# Designing a minibinder against an NADP-dependent oxidoreductase domain-containing protein

The target is an NADP-dependent oxidoreductase domain-containing protein from Obtectomera.

Target sequence: MSKLWSTYHRTDLVEVACRKSLETMGLDYFDLYMIHNPMSFKEGPDPIPKIANVLQYSEHDFLDAWFGMEQLVTKQLVKSIGVSNFNAAQLQRLLDKARIKPVVNQVECHPYLTQQKLDQFCSENNIKLSCFGVLGSKGTPLEYKGSNNPVLDDPLVQVMAAGLNVTPAQLLIRYKS

Starting binder sequence: MTAEEFIDELRDKILEEAPDQYDDFVEMLLDSTREALEENPGDKEIVERLAKSIIYFISNQNGIDKEILFEIFDKFMQ

Backbone model:
Amino acid sequence: MSKLWSTYHRTDLVEVACRKSLETMGLDYFDLYMIHNPMSFKEGPDPIPKIANVLQYSEHDFLDAWFGMEQLVTKQLVKSIGVSNFNAAQLQRLLDKARIKPVVNQVECHPYLTQQKLDQFCSENNIKLSCFGVLGSKGTPLEYKGSNNPVLDDPLVQVMAAGLNVTPAQLLIRYKS
Amino acid sequence: MTAEEFIDELRDKILEEAPDQYDDFVEMLLDSTREALEENPGDKEIVERLAKSIIYFISNQNGIDKEILFEIFDKFMQ
């Protein structure tokens, strides 16, 4: 299992990123490859591209990345493709254009109404909803209240928080949606 | 058009077209972009890149047509 980083959402960069990850891990293919986050960052060598301390976004979106992900399946570099951190509206936009449906949407699990609606949407569309820090359970998150909150340790959450000059906790508490 | 007016027009378009997608994160990003635009008013390259970047975010994350957003961009950059 591996994930496509947000600076590689332009369609032609998806295979480049996947092949580099395969080479680094010494593998011929992934069983599962996922878009890390629906956000698309400006392409380039900097994983957190900023101008005037503001995170820079790509003109390409997750649909361009998904087209590249579908090509990986055709080329047998990956067996299954999925997404991570997508909300229901983003999933609907993806499903409207997708040739291959994502097998999974991996998200942080909270007992909030938004996650319940997302769980229902995924179930209705035969997409597995998987949670950070919770083994394979459907739609019922384990609340973890220690300093070891897996969502706080998510690299994308940490990158976004740094890009917005807030802590990961401030990002998750103040700007959850 | 000022940076504040530009950001306000973008906010209004999100609230009009995709109100369910407007959350605290979007609000914070709009405010951060407005602040950066106001701190760099004479640097046309920085202003253009910041303005395009926030439009890409809004279009891609909120599903709003880029052509509509770039009409607002064109007024801002005149």
């Amino acid at each position: 299992m591996s994930k496509l980083w947000s600076t590689y959402h332009r369609t032609d960069l998806v295979e480049v990123a996947c092949r580099k990850s395969l080479e680094t891990m010494g593998l011929d293919y992934f069983d599962l490859y996922m878009i890390h986050n629906p956000m698309s960052f400006k392409e380039g060598p900097d994983p957190i591209p900023k101008i005037a301390n503001v995170l820079q976004y790509s003109e390409h979106d997750f649909l361009d990345a998904w087209f590249g992900m579908e090509q990986l399946v055709t080329k047998q570099l990956v067996k299954s493709i999925g997404v991570s951190n997508f909300n229901a509206a983003q999933l609907q936009r993806l499903l409207d254009k997708a040739r291959i449906k994502p097998v999974v949407n991996q998200v942080e699990c909270h007992p909030y109404l938004t996650q319940q609606k997302l769980d229902q949407f995924c179930s209705e569309n035969n997409i597995k909803l998987s949670c950070f820090g919770v083994l394979g359970s459907k739609g019922t998150p384990l609340e973890y209240k220690g300093s070891n909150n897996p969502v706080l340790d998510d690299p994308l959450v940490q990158v976004m928080a740094a890009g917005l000059n807030v802590t990961p906790a401030q990002l998750l508490i103040r700007y959850k949606s | 058009m000022t940076a504040e007016e530009f950001i306000d027009e973008l906010r209004d378009k999100i609230l009009e077209e995709a109100p369910d997608q407007y959350d605290d994160f979007v609000e914070m990003l709009l405010d951060s972009t407005r602040e950066a635009l106001e701190e760099n008013p004479g640097d046309k390259e920085i202003v253009e890149r910041l303005a395009k970047s926030i439009i890409y975010f809004i279009s891609n994350q909120n599903g709003i047509d880029k052509e509509i957003l770039f009409e607002i961009f064109d007024k801002f950059m005149q």

All structures and binding outcomes here are computer predictions, not measurements.

## 1. Leu29 to Gln

Leu29, in the binder's second helix, rests against target Tyr57. What happens when it becomes a polar glutamine?

The candidate outperforms the starting design in silico and becomes the current lead. Gln29 hydrogen-bonds to target Tyr57, plausibly satisfying a polar group that leucine cannot. Binder Asn60 also trades its bond to the target's Ser58 backbone for bonds to Ser40 and the Pro38 backbone, while binder Phe25 and Leu50 lose their packing against target Leu164 and Ile51, respectively.

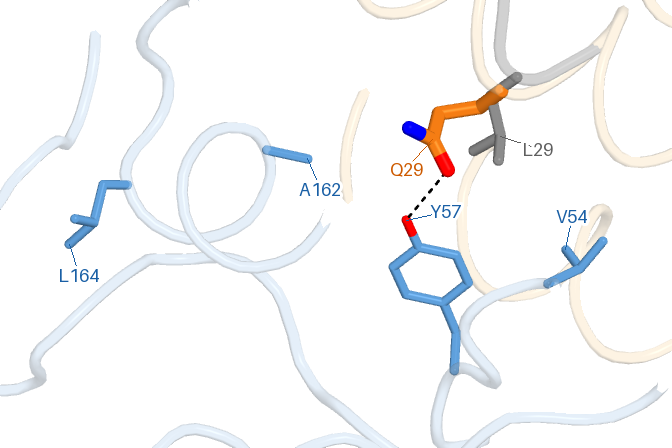
Leu29 (gray) to Gln (orange), with target Val54, Tyr57, Ala162 and Leu164 in blue. Throughout, dashed lines are the polar contacts of just the one model drawn; a bond that most other predictions lack is treated as absent in the text.

## 2. Tyr56 to His

Tyr56, in the binder's third helix, lies along target Tyr57, Ser58 and Glu59. How does histidine fare there?

It underperforms the current lead in silico, so tyrosine stays. His56 keeps target Ser58 and Glu59 but loses Tyr57, suggesting that the smaller ring covers too little of this loop.

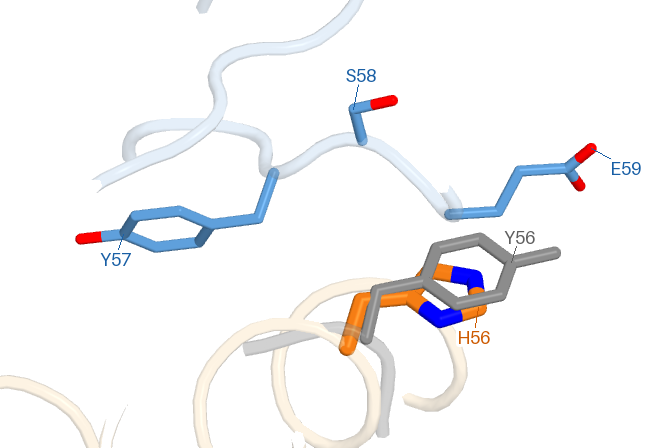
Tyr56 to His, beside target Tyr57, Ser58 and Glu59.

## 3. Ser59 to Ala

Binder Ser59, in helix 3, only grazes target Arg93. What follows when alanine removes its hydroxyl?

The prediction is about level, and the current lead stands. Ala59 makes no lasting contact, the binder repositions, and its Asn60 returns to the target's Ser58 backbone from Pro38 and Ser40. The hydroxyl appears dispensable.

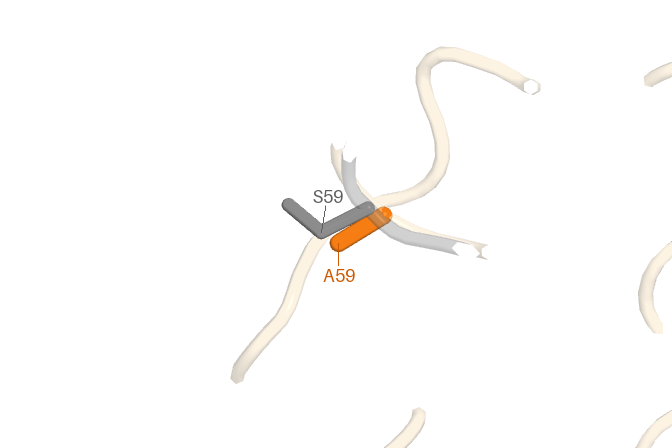
Ser59 to Ala, with no target residue near enough to show.

## 4. Arg49 to Gln

Arg49, in binder helix 3, leans on target Ile51. How does an uncharged glutamine compare?

This candidate roughly ties the current lead in silico and is not kept. Gln49 still meets Ile51, so the contact probably relies on side-chain carbons more than charge. Binder Asn60 exchanges its bonds to target Pro38 and Ser40 for bonding to the His60 backbone.

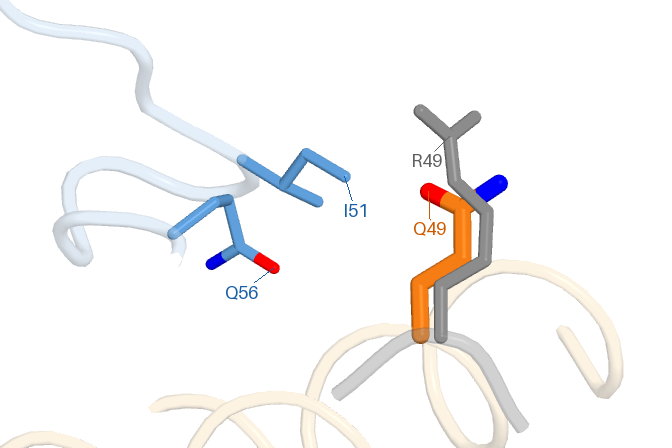
Arg49 to Gln, near target Ile51 and Gln56.

## 5. Arg49 to Lys

What if the same binder arginine, lying against target Ile51, becomes lysine and keeps its charge?

Predicted binding hardly changes, and arginine remains. Lys49 also sits against Ile51, consistent with the methylene groups of arginine, glutamine and lysine all serving this hydrophobic contact.

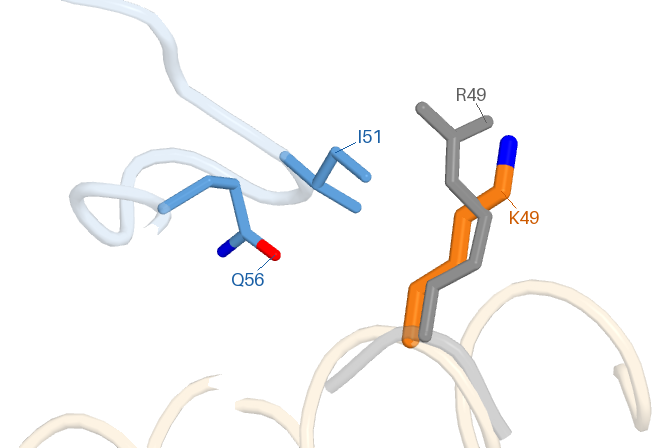
Arg49 to Lys, near target Ile51 and Gln56.

## 6. Ala36 to Met

Ala36, in binder helix 2, brushes target Ala52 and Val54. What does a longer, hydrophobic methionine do here?

In silico it underperforms the current lead by a wide margin and is dropped. Met36 makes fuller contact with both target residues, so the contacts alone do not explain the loss. One possibility is that the gap accepts a large side chain only with strain.

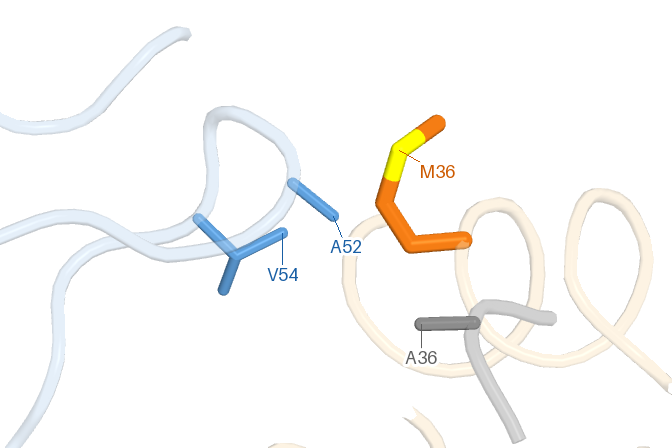
Ala36 to Met, facing target Ala52 and Val54.

## 7. Leu50 to Ile

Binder Leu50, in helix 3, sits against target Val54. Does it matter if isoleucine moves the branch nearer the backbone?

The candidate performs about equally in silico, so leucine stays. Ile50 gives up Val54 and only skims target Ile51, Ala52 and Gln56. Other gains may compensate: binder Phe25 reaches target Leu164, and binder Ser53 bonds to the target's Leu55 backbone.

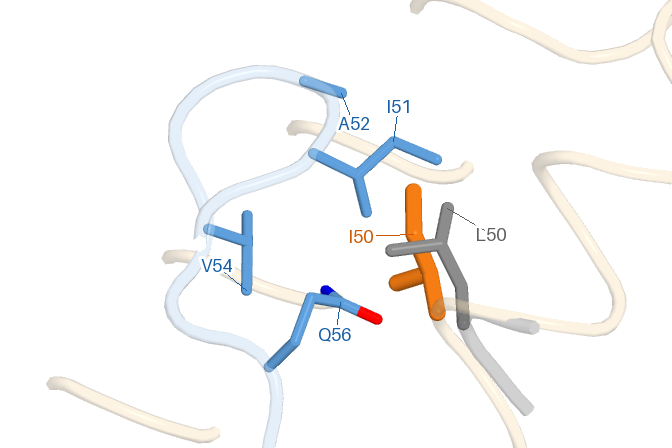
Leu50 to Ile, among target Ile51, Ala52, Val54 and Gln56.

## 8. Asn62 to Leu

Asn62, in binder helix 3, has only glancing contact with target Arg93. What comes of a mutation to nonpolar leucine?

It outperforms the current lead in silico and is carried forward alongside Gln29. Leu62 itself still just grazes Arg93, but its neighbors change. Binder Asn60 leaves target Pro38 and Ser40 to bond with the Ser58 and His60 backbones, and binder Gln61 bonds to the Pro38 backbone. Leucine favors helices more than asparagine does, so it may help by steadying this stretch.

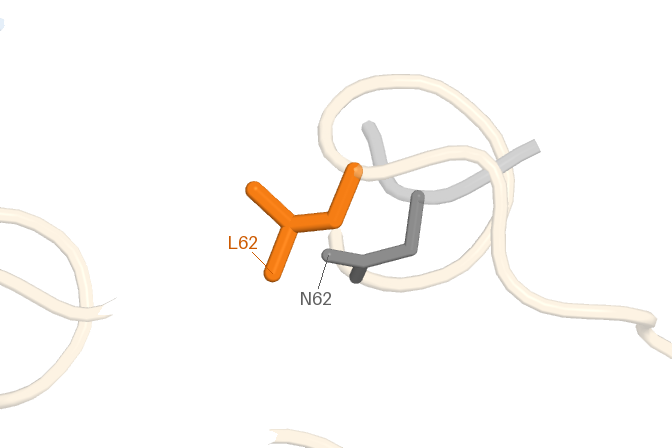
Asn62 to Leu, with no target residue close enough to appear.

## 9. Gln61 to Met

Gln61, in binder helix 3, touches target Met39 and hydrogen-bonds to Gln90 and the Pro38 backbone. How does methionine, which lacks the amide, perform?

It comes out about even in silico and is not adopted. Met61 lies against target Pro38 and Met39, and its backbone bonds to Gln90 and Arg93. Binder Phe25 also gains target Met160 and Tyr175, and binder Met28 gains Leu164. These contacts may offset the lost side-chain bonds.

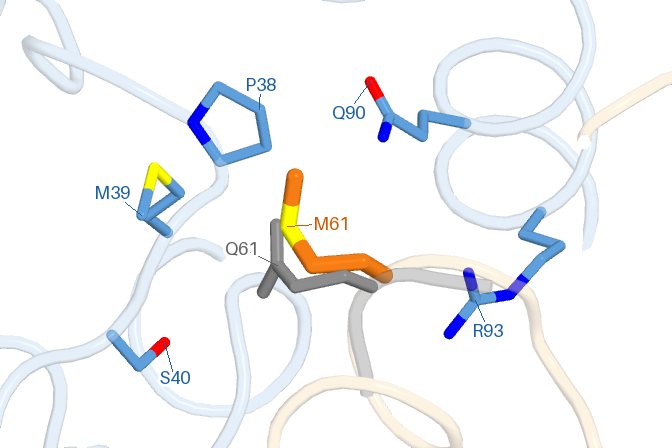
Gln61 to Met, with target Pro38, Met39, Ser40, Gln90 and Arg93.

## 10. Ser53 to Leu

Binder Ser53, in helix 3, nestles against target Gln56 and hydrogen-bonds to the Tyr57 backbone. What is the effect of leucine?

The candidate underperforms heavily in silico, and the current lead keeps serine. Leu53 touches both target residues, but the hydrogen bond is gone and the binder sits differently. Losing the hydroxyl and adding bulk probably both disturb a close fit to the loop.

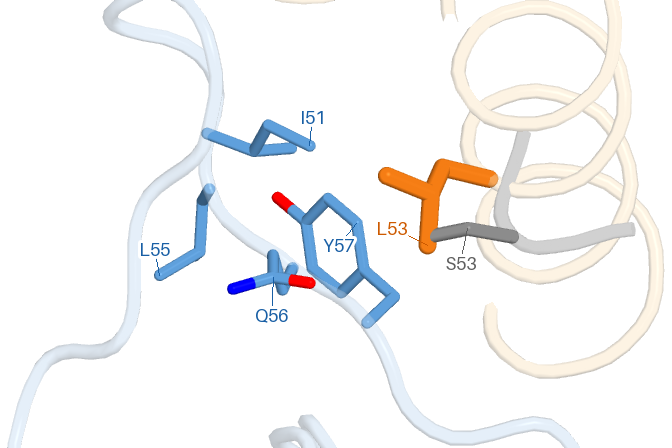
Ser53 to Leu, with target Ile51, Leu55, Gln56 and Tyr57.

## 11. Gln21 to Asn

Gln21, in a binder loop, lightly contacts target Asn87 and Ala89. What does shortening it to asparagine do?

Little changes in the prediction, and glutamine is retained. Asn21 has no persistent partner on the target, which suggests that the original contact contributes little.

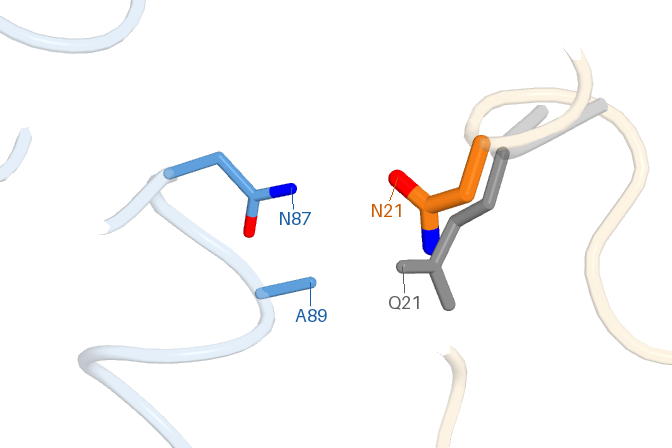
Gln21 to Asn, near target Asn87 and Ala89.

## 12. Asp20 to Glu

Binder loop residue Asp20 makes no consistent contact with the target. How does the longer glutamate fare?

It is on a par with the current lead in silico and is set aside. Glu20 finds no partner either, so the extra length seems irrelevant to the interface.

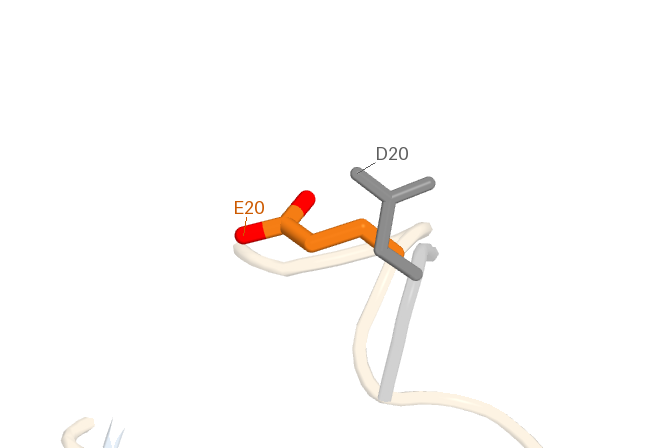
Asp20 to Glu, with no target residue within drawing range.

## 13. Asp24 to Glu

In the current lead, Asp24 of binder helix 2 lacks a stable target contact. What happens if it is lengthened to glutamate?

The computed result is much the same, so aspartate stays. Glu24 also remains unengaged, and keeping the charge probably leaves its surroundings little altered.

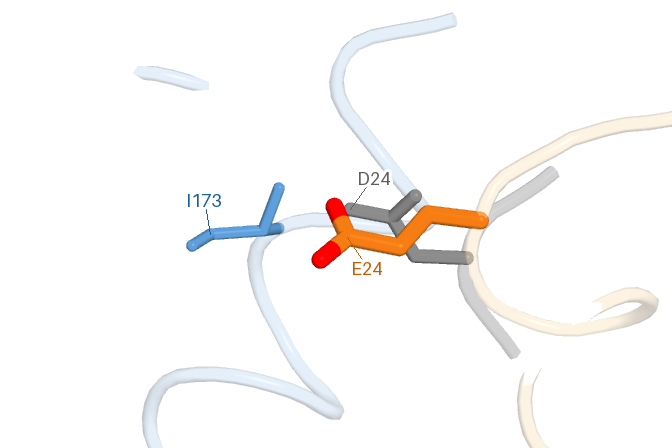
Asp24 to Glu, with target Ile173.

## 14. Phe57 to Tyr

The binder's Phe57, in helix 3, presses against the target's Tyr57. What does adding a hydroxyl to the binder's ring bring?

The candidate roughly matches the current lead in silico and is not taken forward. The new tyrosine keeps that contact and adds target Met39, while binder Phe25 and Met28 reach target Met160 and Leu164, respectively. The shared aromatic ring probably does the useful work.

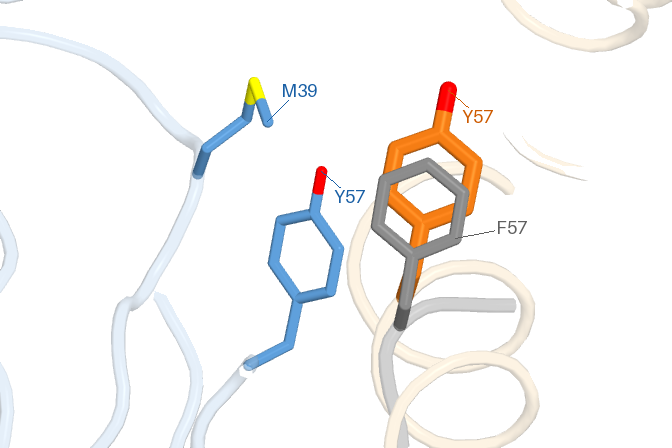
Binder Phe57 to Tyr, beside target Met39 and Tyr57.

## 15. Asp23 to Asn

Asp23, in a binder loop, has no regular partner on the target. Does neutralizing it to asparagine matter?

Predicted performance is essentially unchanged, and the current lead stands. Asn23 is likewise unengaged, so this charge appears unimportant to the interface.

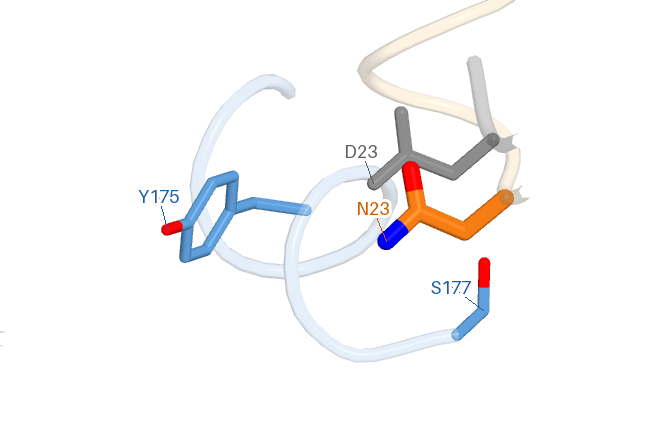
Asp23 to Asn, with target Tyr175 and Ser177.

## 16. Ser32 to Val

Ser32, in binder helix 2, just reaches target Val54. How does a hydrophobic valine compare?

The two are about level in silico, so serine remains. Val32 settles against target Leu164, binder Phe25 gains target Met160, and binder Met28 gains target Leu171 and Tyr175. As in earlier candidates, extra packing on this patch seems to add little.

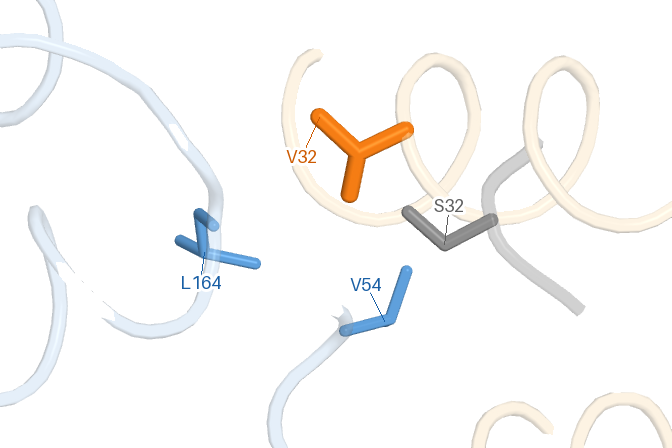
Ser32 to Val, with target Val54 and Leu164.

## The resulting design

The best design overall carries Leu29 to Gln and Asn62 to Leu, and it far outperforms the starting design in silico.

Final binder sequence: MTAEEFIDELRDKILEEAPDQYDDFVEMQLDSTREALEENPGDKEIVERLAKSIIYFISNQLGIDKEILFEIFDKFMQ

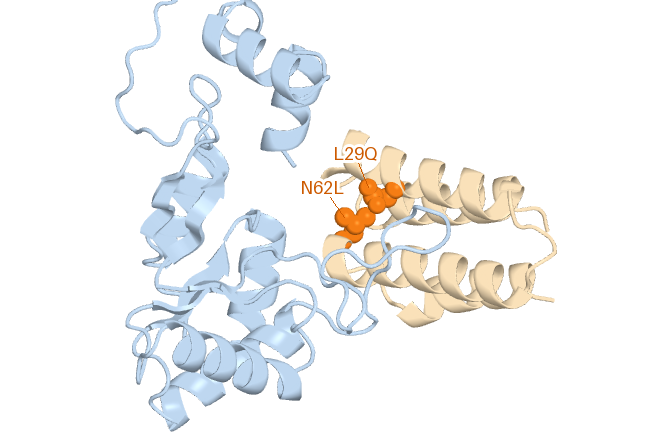
The final complex, with the target in pale blue, the binder in pale orange, and binder Gln29 and Leu62 as orange spheres.

The predictions favor a binder whose third helix fits closely along the target loop from Ile51 to Asp61. In this confidently modelled interface, much of the hydrogen bonding goes to the target's backbone: binder Ser53 to target Tyr57, Asn60 to Ser58 and His60, Gln61 to Pro38, and Lys66 to Glu59. Binder Ile46, Arg49 and Leu50 cover target Ile51 and Val54, binder Tyr56 and Phe57 meet target Tyr57, and binder Phe25 meets target Met39.

On the binder, the favored choices are a hydrogen-bonding glutamine at 29, a small polar serine at 53, large aromatic rings at 56 and 57, and a helix-friendly leucine at 62. Position 49 accepts arginine, lysine or glutamine, and 61 accepts glutamine or methionine. Conservative mutations at 20, 21, 23 and 24 bring no predicted gain, nor does added contact around target Leu164. The changes to avoid are histidine at 56 and, above all, bulky residues such as methionine at 36 or leucine at 53.